Scientist: The target is a tRNA-(MS[2]IO[6]A)-hydroxylase (MiaE)-like protein.

Target sequence: MARWFARRRRPGTQTPRLRSREDAVQATRVDLHELAPSTADYLGQVAQLQLGFFMTLSFAVEHAPNDADRETVAEAAATALRKHQALLAWLRRTSDDPGAVLEPYARTRDEFQAILRTGTWDELLLGVLVARGFLDEFFAQLARGLDGADARDLAAIVAPGPEEDPLVGILHRVIATHPERASTLAMWGRRLLGDTMLVARSALVTESKALPDDARVEPVYTELIANHTRRMDALGLTA

Starting nanobody, numbered sequentially along the chain: DVQLQASGGGSVQAGGSLRLSCVASQNISSFYFMGWYRQVPGSQRERVALIFLDNINYAGSVEGRFTISRDNAKNSIYLQMNNLKPEDSAVYYCRALGDDDYWGQGTQVTVSS

Computed backbone of the complex, before any changes:
């Protein structure tokens, strides 16, 4: 008996449930080809997210408490800007109307970056570390599912760098100096992970236009959540 | 207006090494990324190695055997290819993305068993 859900108003904030799988990896792999958007939609989303990170980090530069931290945050902002510029250059080469590709994703960019700016300066930096860490890895993996071998090279632009995120050093010092902040930062990180996962999920395409099936996305999210937990553990924060 | 000159190809026996060079006609720090691609007749070009900022990405088939590097003073990138296999035989192209997408003329690599 076929059962259908013709229309469901999902309660906001539902995230895919994490399942611990040892994964006989081959048996449960997500088919990235079936979940990836078009290359144009990929470029629009990621270029807008990187611009949003640049805008938020530029705000953090302006409000930095000292010049050493200002310089560190400026480097983080520069990295986001360079990713945006490379993605935009790619989009201009491959689209007749880059503005039309970017425009649908501007509101989501602004809404997400507004959430990142709601806290104190240290909370803003943690939020960027959480969101950028997750989304850069997510979109680098998603790029493998794009049509065309050339488009899959976008992963190299988007992926996190080999060196430790420069914001980690600032956050270590903040937590060491103000250990009473750890509980608040940990709660903030958990909130931001949830919002970040919704942004990531909105980038996925399904055959029904509904949210992707949990079993199809869980292996990707499991790895990304594990890496998020390692980043939080490195700061001495509970994920 | 940007020119990329690829060189260093040739014929080698399996297990041998070659070093490819790509010289740009402008300061390579002005590009967003540079890389090496290869193509066998009848196939699409495939990425071999790519540099973006500090990120280096290798195709799985060459990881551990090939090394990409950059020398800004010489406006050049290089591809050191070690332990070459017959399936590495292809025309190798350098690429740079800047204000446009630039490709070199290519250099032939032939690996005999």
């Amino acid at each position: 008996m076929a059962r259908w859900f013709a229309r469901r108003r999902r309660p906001g904030t539902q995230t895919p449930r994490l399942r611990s799988r040892e994964d006989a990896v081959q048996a449960t792999r997500v088919d990235l080809h079936e979940l990836a958007p078009s290359t144009a939609d990929y470029l629009g989303q990621v270029a807008q997210l990187q611009l949003g990170f640049f805008m938020t980090l530029s705000f953090a530069v302006e409000h930095a408490p000292n010049d050493a931290d200002r310089e560190t945050v400026a480097e983080a902002a520069a990295t986001a800007l360079r990713k945006h510029q490379a993605l935009l250059a790619w989009l201009r080469r491959t689209s007749d109307d880059p503005g039309a590709v970017l425009e649908p994703y501007a509101r989501t960019r602004d809404e997400f970056q507004a959430i990142l700016r709601t806290g104190t300066w240290d909370e803003l930096l943690l939020g960027v570390l959480v969101a950028r860490g997750f989304l850069d890895e997510f979109f680098a993996q998603l790029a493998r599912g794009l049509d065309g071998a050339d488009a899959r090279d976008l992963a190299a632009i988007v992926a996190p760098g080999p060196e430790e995120d420069p914001l980690v050093g600032i956050l270590h010092r903040v937590i060491a100096t103000h250990p009473e902040r750890a509980s608040t930062l940990a709660m903030w990180g958990r909130r931001l992970l949830g919002d970040t996962m919704l942004v990531a999920r909105s980038a996925l395409v399904t055959e029904s236009k509904a949210l992707p099936d949990d079993a199809r996305v869980e292996p990707v999210y499991t790895e990304l959540i594990a890496n998020h937990t390692r980043r939080m553990d490195a700061l001495g924060l509970t994920a | 207006d940007v020119q990329l000159q690829a060189s260093g190809g040739g014929s080698v026996q399996a297990g041998g090494s070659l070093r490819l060079s790509c010289v740009a006609s402008q300061n390579i720090s002005s590009f967003y990324f540079m890389g090496w691609y290869r193509q066998v007749p009848g196939s699409q070009r495939e990425r071999v190695a790519l540099i973006f900022l500090d990120n280096i990405n290798y195709a799985g088939s060459v990881e551990g055997r090939f090394t990409i590097s950059r020398d800004n003073a010489k406006n050049s990138i290089y591809l050191q290819m070690n332990n070459l296999k017959p399936e590495d035989s292809a025309v190798y192209y350098c690429r740079a993305l800047g204000d446009d997408d630039y490709w070199g003329q290519g250099t032939q690599v032939t690996v005999s068993s």

Colleague: All structures and binding effects here are inferred by computation, not observed.

Scientist: What happens with lysine in place of the binder's Asp54 in CDR2, plus serine in place of Leu97 in CDR3?

Colleague: Predicted affinity increases, so this design becomes the template. Lys54 keeps the contact with target Pro162 and removes a negative charge near target Glu163. Leu97 only grazed target Ala86 and Trp90, whereas Ser97 hydrogen-bonds to target Arg93, as does the neighbouring Gly98 backbone. Binder Asp101 loses its salt bridge to that arginine. Either change could account for the gain.

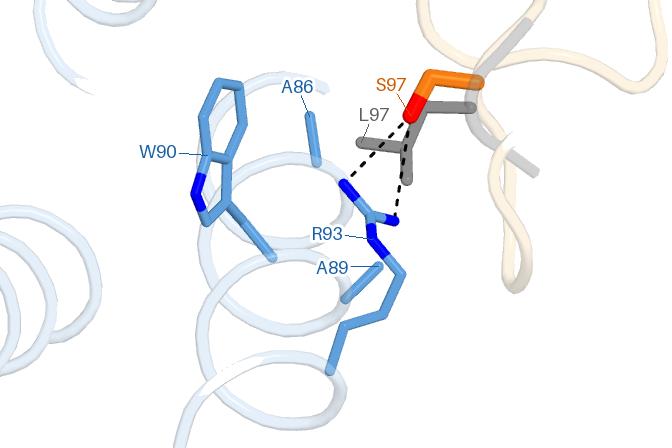
Serine in place of Leu97 near target Ala86, Ala89, Trp90 and Arg93, with the old side chain gray, the new one orange and target residues blue. The close-ups each come from a single predicted structure, whose polar contacts are dashed; the text counts only contacts that most of the models share.

Scientist: And tryptophan in place of Asn55, in CDR2?

Colleague: Predicted affinity decreases sharply, and the template stays. Asn55 hydrogen-bonds to the backbone of Ala159 in a target loop. With tryptophan, no reliable binding arrangement emerges, perhaps because its bulky ring cannot reproduce the small amide's fit.

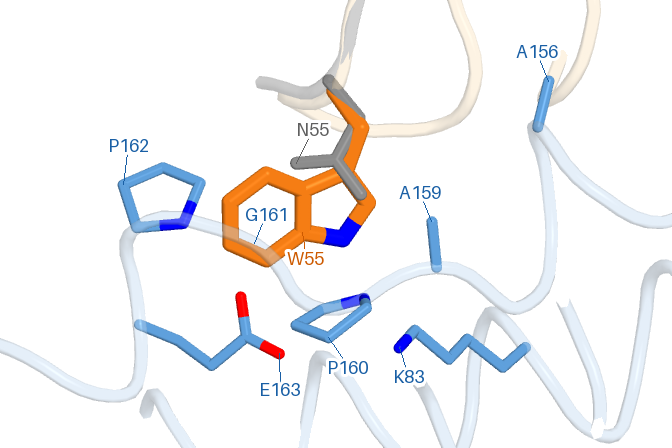
Tryptophan in place of Asn55, overlaid on the earlier pose, beside target Lys83, Ala156 and Ala159 through Glu163.

Scientist: What about isoleucine in place of Phe31 in CDR1, together with glutamine in place of Phe52 in CDR2?

Colleague: There is a large decrease in predicted affinity, so neither is kept. In the template, Phe31 hydrogen-bonds through its backbone to target Arg82, and Phe52 lies against target Lys83, Ala86 and Ile157. The new design has no dependable pose. Polar glutamine may suit that largely nonpolar patch poorly, but the two effects cannot be separated.

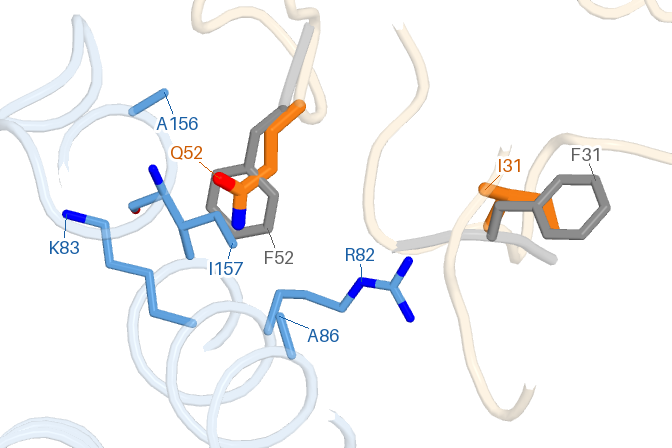
Glutamine in place of Phe52 and isoleucine in place of Phe31, overlaid on the earlier pose, with target Arg82, Lys83, Ala86, Ala156 and Ile157.

Scientist: How does asparagine in place of Arg95, in CDR3, fare?

Colleague: Predicted affinity decreases steeply, and Arg95 stays. Although close to the target's positive Arg93, it forms a salt bridge with target Asp153. Short, neutral asparagine cannot supply that pairing, which may be why the binder finds no convincing placement.

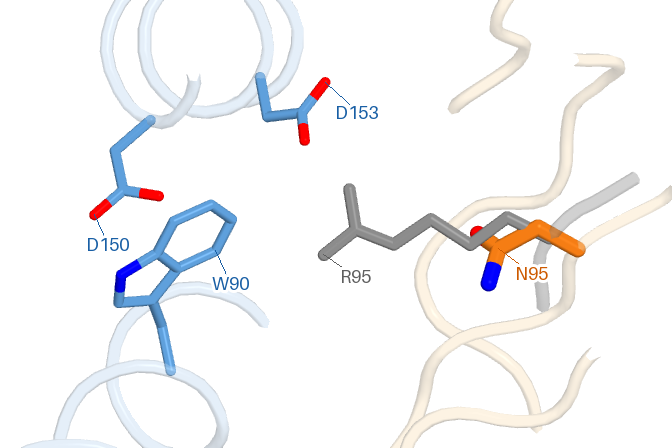
Asparagine in place of Arg95, with target Trp90, Asp150 and Asp153.

Scientist: What does valine in place of Phe52 do on its own?

Colleague: It decreases predicted affinity and is not kept. Valine touches target Ala156 and Ile157 but misses Lys83 and Ala86. Its neighbours adjust: binder Tyr32 gains a hydrogen bond to target Arg93, for example, while Phe33 leaves target Trp90 and Phe31 loses its bond to Arg82. The phenyl ring seems to span two target helices in a way valine cannot.

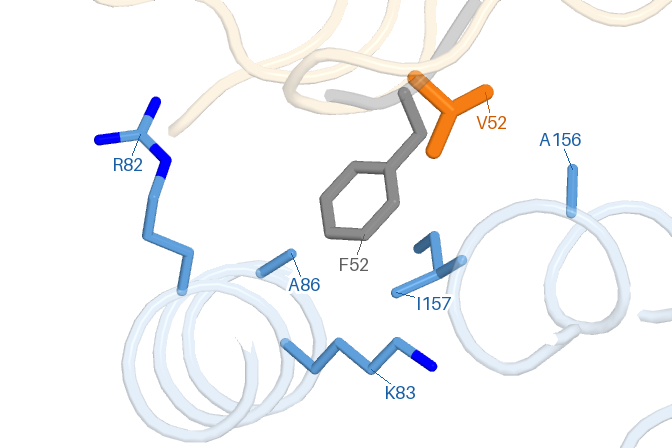
Valine in place of Phe52, with target Arg82, Lys83, Ala86, Ala156 and Ile157.

Scientist: And leucine in place of Phe33, in CDR1?

Colleague: Predicted affinity increases, making this the new template. Phe33 rested against target Trp90 and Ile157, while leucine only brushes them and Ala156. Elsewhere, salt bridges form from binder Lys54 to target Glu163 and from binder Arg95 to target Asp150, although the Phe31 backbone bond and Lys54's contact with Pro162 go. The smaller side chain may let those charges settle closer together.

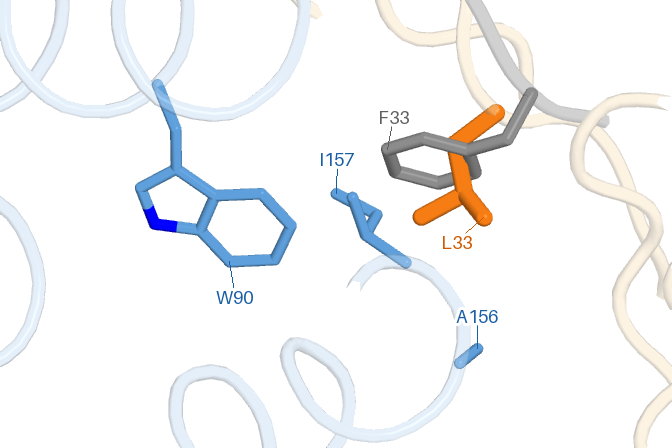
Leucine in place of Phe33, with target Trp90, Ala156 and Ile157.

Scientist: What about isoleucine in place of Leu53, in CDR2?

Colleague: Here predicted affinity decreases, so leucine remains. Both side chains lean on target Arg82, and the contacts do not explain the difference.

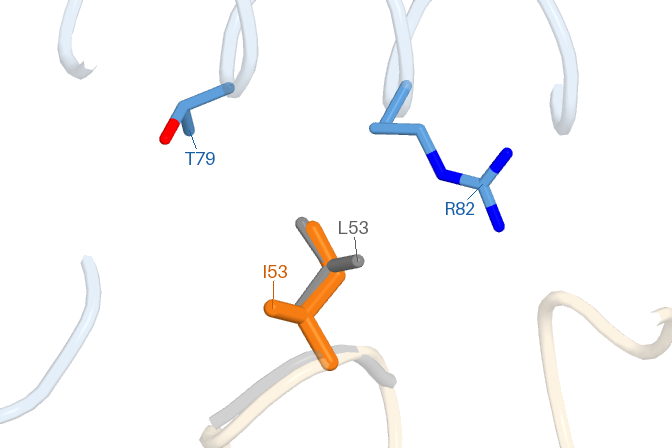
Isoleucine in place of Leu53, with target Thr79 and Arg82.

Scientist: How about phenylalanine in place of Asp101, in CDR3?

Colleague: The decrease in predicted affinity is large, and the template holds. The ring keeps aspartate's contact with target Arg93 and adds Trp90, and binder Arg95 is no longer close to Arg93. That looks favorable, so the contacts give no clear reason. Possibly a negative charge matters near these arginines.

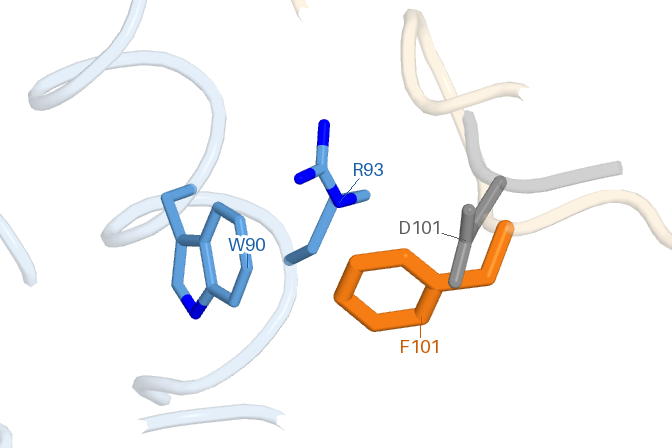
Phenylalanine in place of Asp101, with target Trp90 and Arg93.

Scientist: And glutamate in place of Lys54?

Colleague: Predicted affinity decreases, so lysine is retained. The salt bridge to target Glu163 disappears, and glutamate merely skims Pro162. Like the original aspartate, it brings negative charge to an acidic spot, which probably favors lysine.

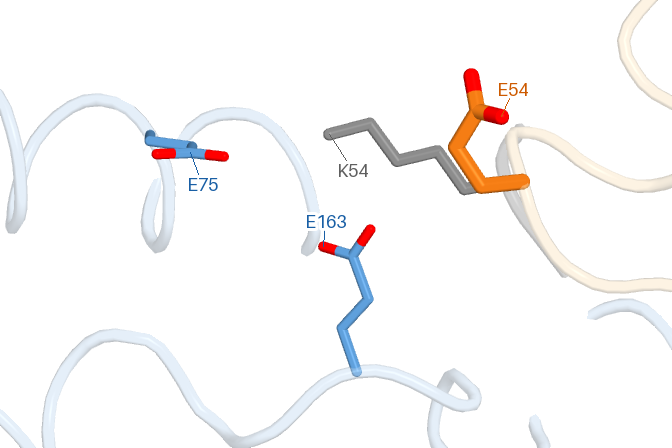
Glutamate in place of Lys54, with target Glu75 and Glu163.

Scientist: What comes of tyrosine in place of Leu53?

Colleague: A decrease in predicted affinity, leaving the template as it is. Tyrosine reaches target Thr79 as well as Arg82, but binder Lys54 loses its bridge to Glu163 and Asn55 its bond to the Ala159 backbone. The ring may displace CDR2. Since isoleucine also falls short, shape may count here as well as size.

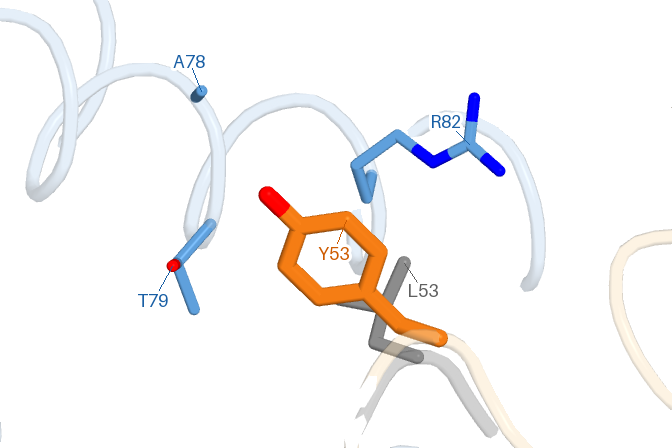
Tyrosine in place of Leu53, with target Ala78, Thr79 and Arg82.

Scientist: What does asparagine in place of Arg95 do in the present template?

Colleague: Predicted affinity again decreases sharply, and the change is dropped. Arg95 now pairs with both Asp150 and Asp153 on the target, and without it no trustworthy pose appears. This acidic patch seems to need the positive charge.

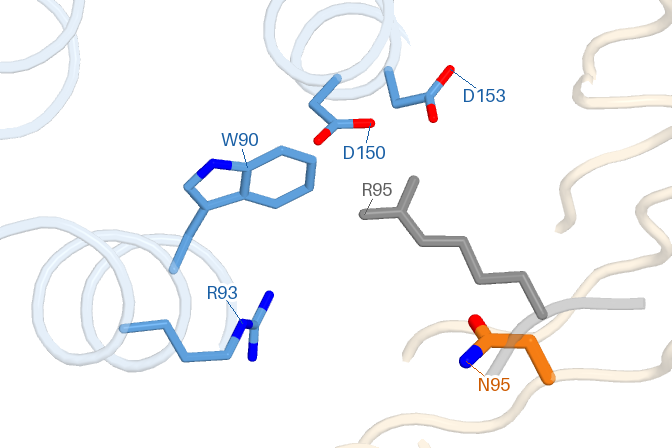
Asparagine in place of Arg95, with target Trp90, Arg93, Asp150 and Asp153.

Scientist: And isoleucine in place of Phe52, with lysine in place of Asp99 in CDR3?

Colleague: Together they greatly decrease predicted affinity, and neither carries forward. Phe52 covers target Arg82, Lys83, Ala86 and Ile157, while Asp99 lightly touches target Ala89 and Arg93. The new design's placement is uncertain. Losing the ring could hurt, as valine suggests, but so could a positive charge near Arg93.

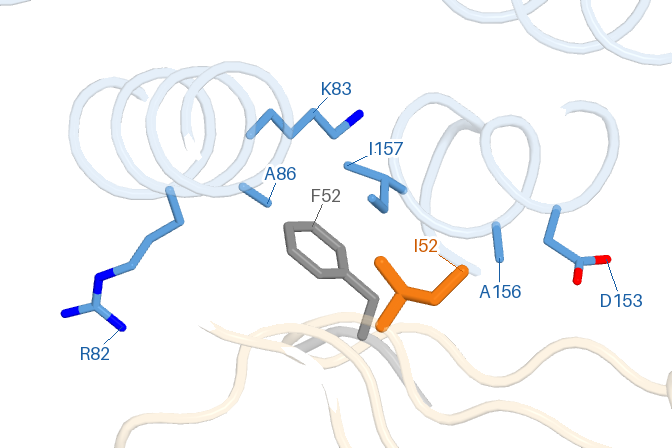
Isoleucine in place of Phe52, overlaid on the earlier pose, with target Arg82, Lys83, Ala86, Asp153, Ala156 and Ile157.

Scientist: What about aspartate in place of Ser29, in CDR1?

Colleague: Predicted affinity increases greatly, and this becomes the template. Neither residue makes lasting contact with the target, so the effect seems indirect, perhaps a reshaping of CDR1. Binder Ser30 gains a hydrogen bond to target Arg82, and Phe31 settles against target Gln85 and Ala86, while Tyr32 withdraws from those two and Ala89.

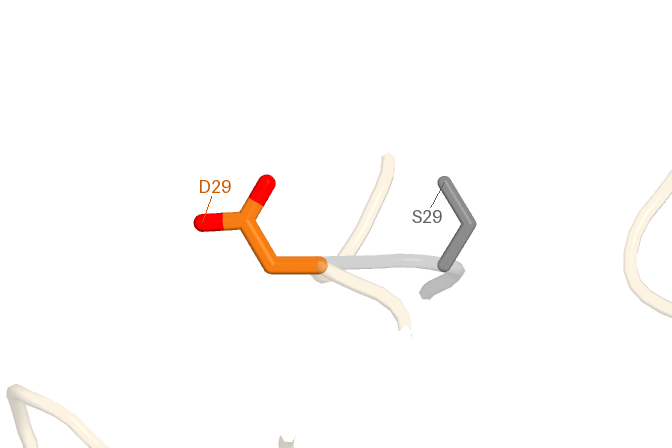
Aspartate in place of Ser29, with the old binder overlaid on the new pose and no target residue near enough to draw.

Scientist: And tyrosine in place of Asp100, in CDR3?

Colleague: Predicted affinity is essentially unchanged, so the template stays. Either residue just grazes target Arg93, and a new contact between binder Asp99 and target Ala89 brings no evident benefit.

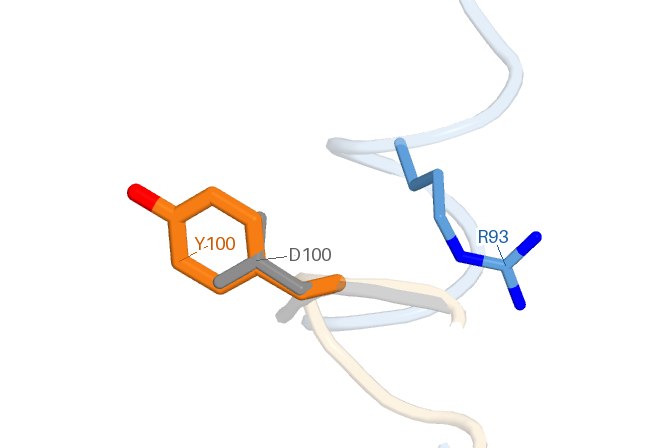
Tyrosine in place of Asp100, with target Arg93.

Scientist: Which design is best overall?

Colleague: The one carrying Asp29, Leu33, Lys54 and Ser97. Its modelled interface is confident, and its predicted affinity is far above the starting nanobody's.

Its sequence: DVQLQASGGGSVQAGGSLRLSCVASQNIDSFYLMGWYRQVPGSQRERVALIFLKNINYAGSVEGRFTISRDNAKNSIYLQMNNLKPEDSAVYYCRASGDDDYWGQGTQVTVSS

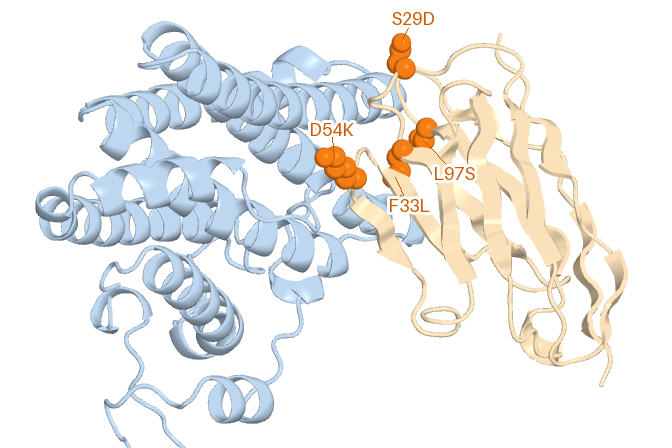
The whole final complex, with the target pale blue, the binder pale orange and side chains that differ from the start as orange spheres.

Scientist: So what does this target want from a binder?

Colleague: The predictions favor a nonpolar centre bordered by matched charges. On the binder, that means aromatic Phe52 across target Lys83, Ala86 and Ile157, the smaller Leu33 against Trp90, and Leu53 against Arg82. Asp29 appears to help indirectly, with Ser30 and Phe31 engaging the helix that bears Arg82.

They also favor positive Arg95 by the target's Asp150 and Asp153, positive Lys54 by Glu163, and the small amide of Asn55 against the loop backbone. Target Arg93 takes polar partners in Ser97, the Gly98 backbone and acidic Asp101. Framework Tyr37 and Arg47 also bond to target Asp153, though their importance is untested.

The predictions argue against shrinking Phe52, neutralizing Arg95, an acid at 54, isoleucine at 53, and aromatic rings at 53, 55 or 101, even when a ring adds contacts.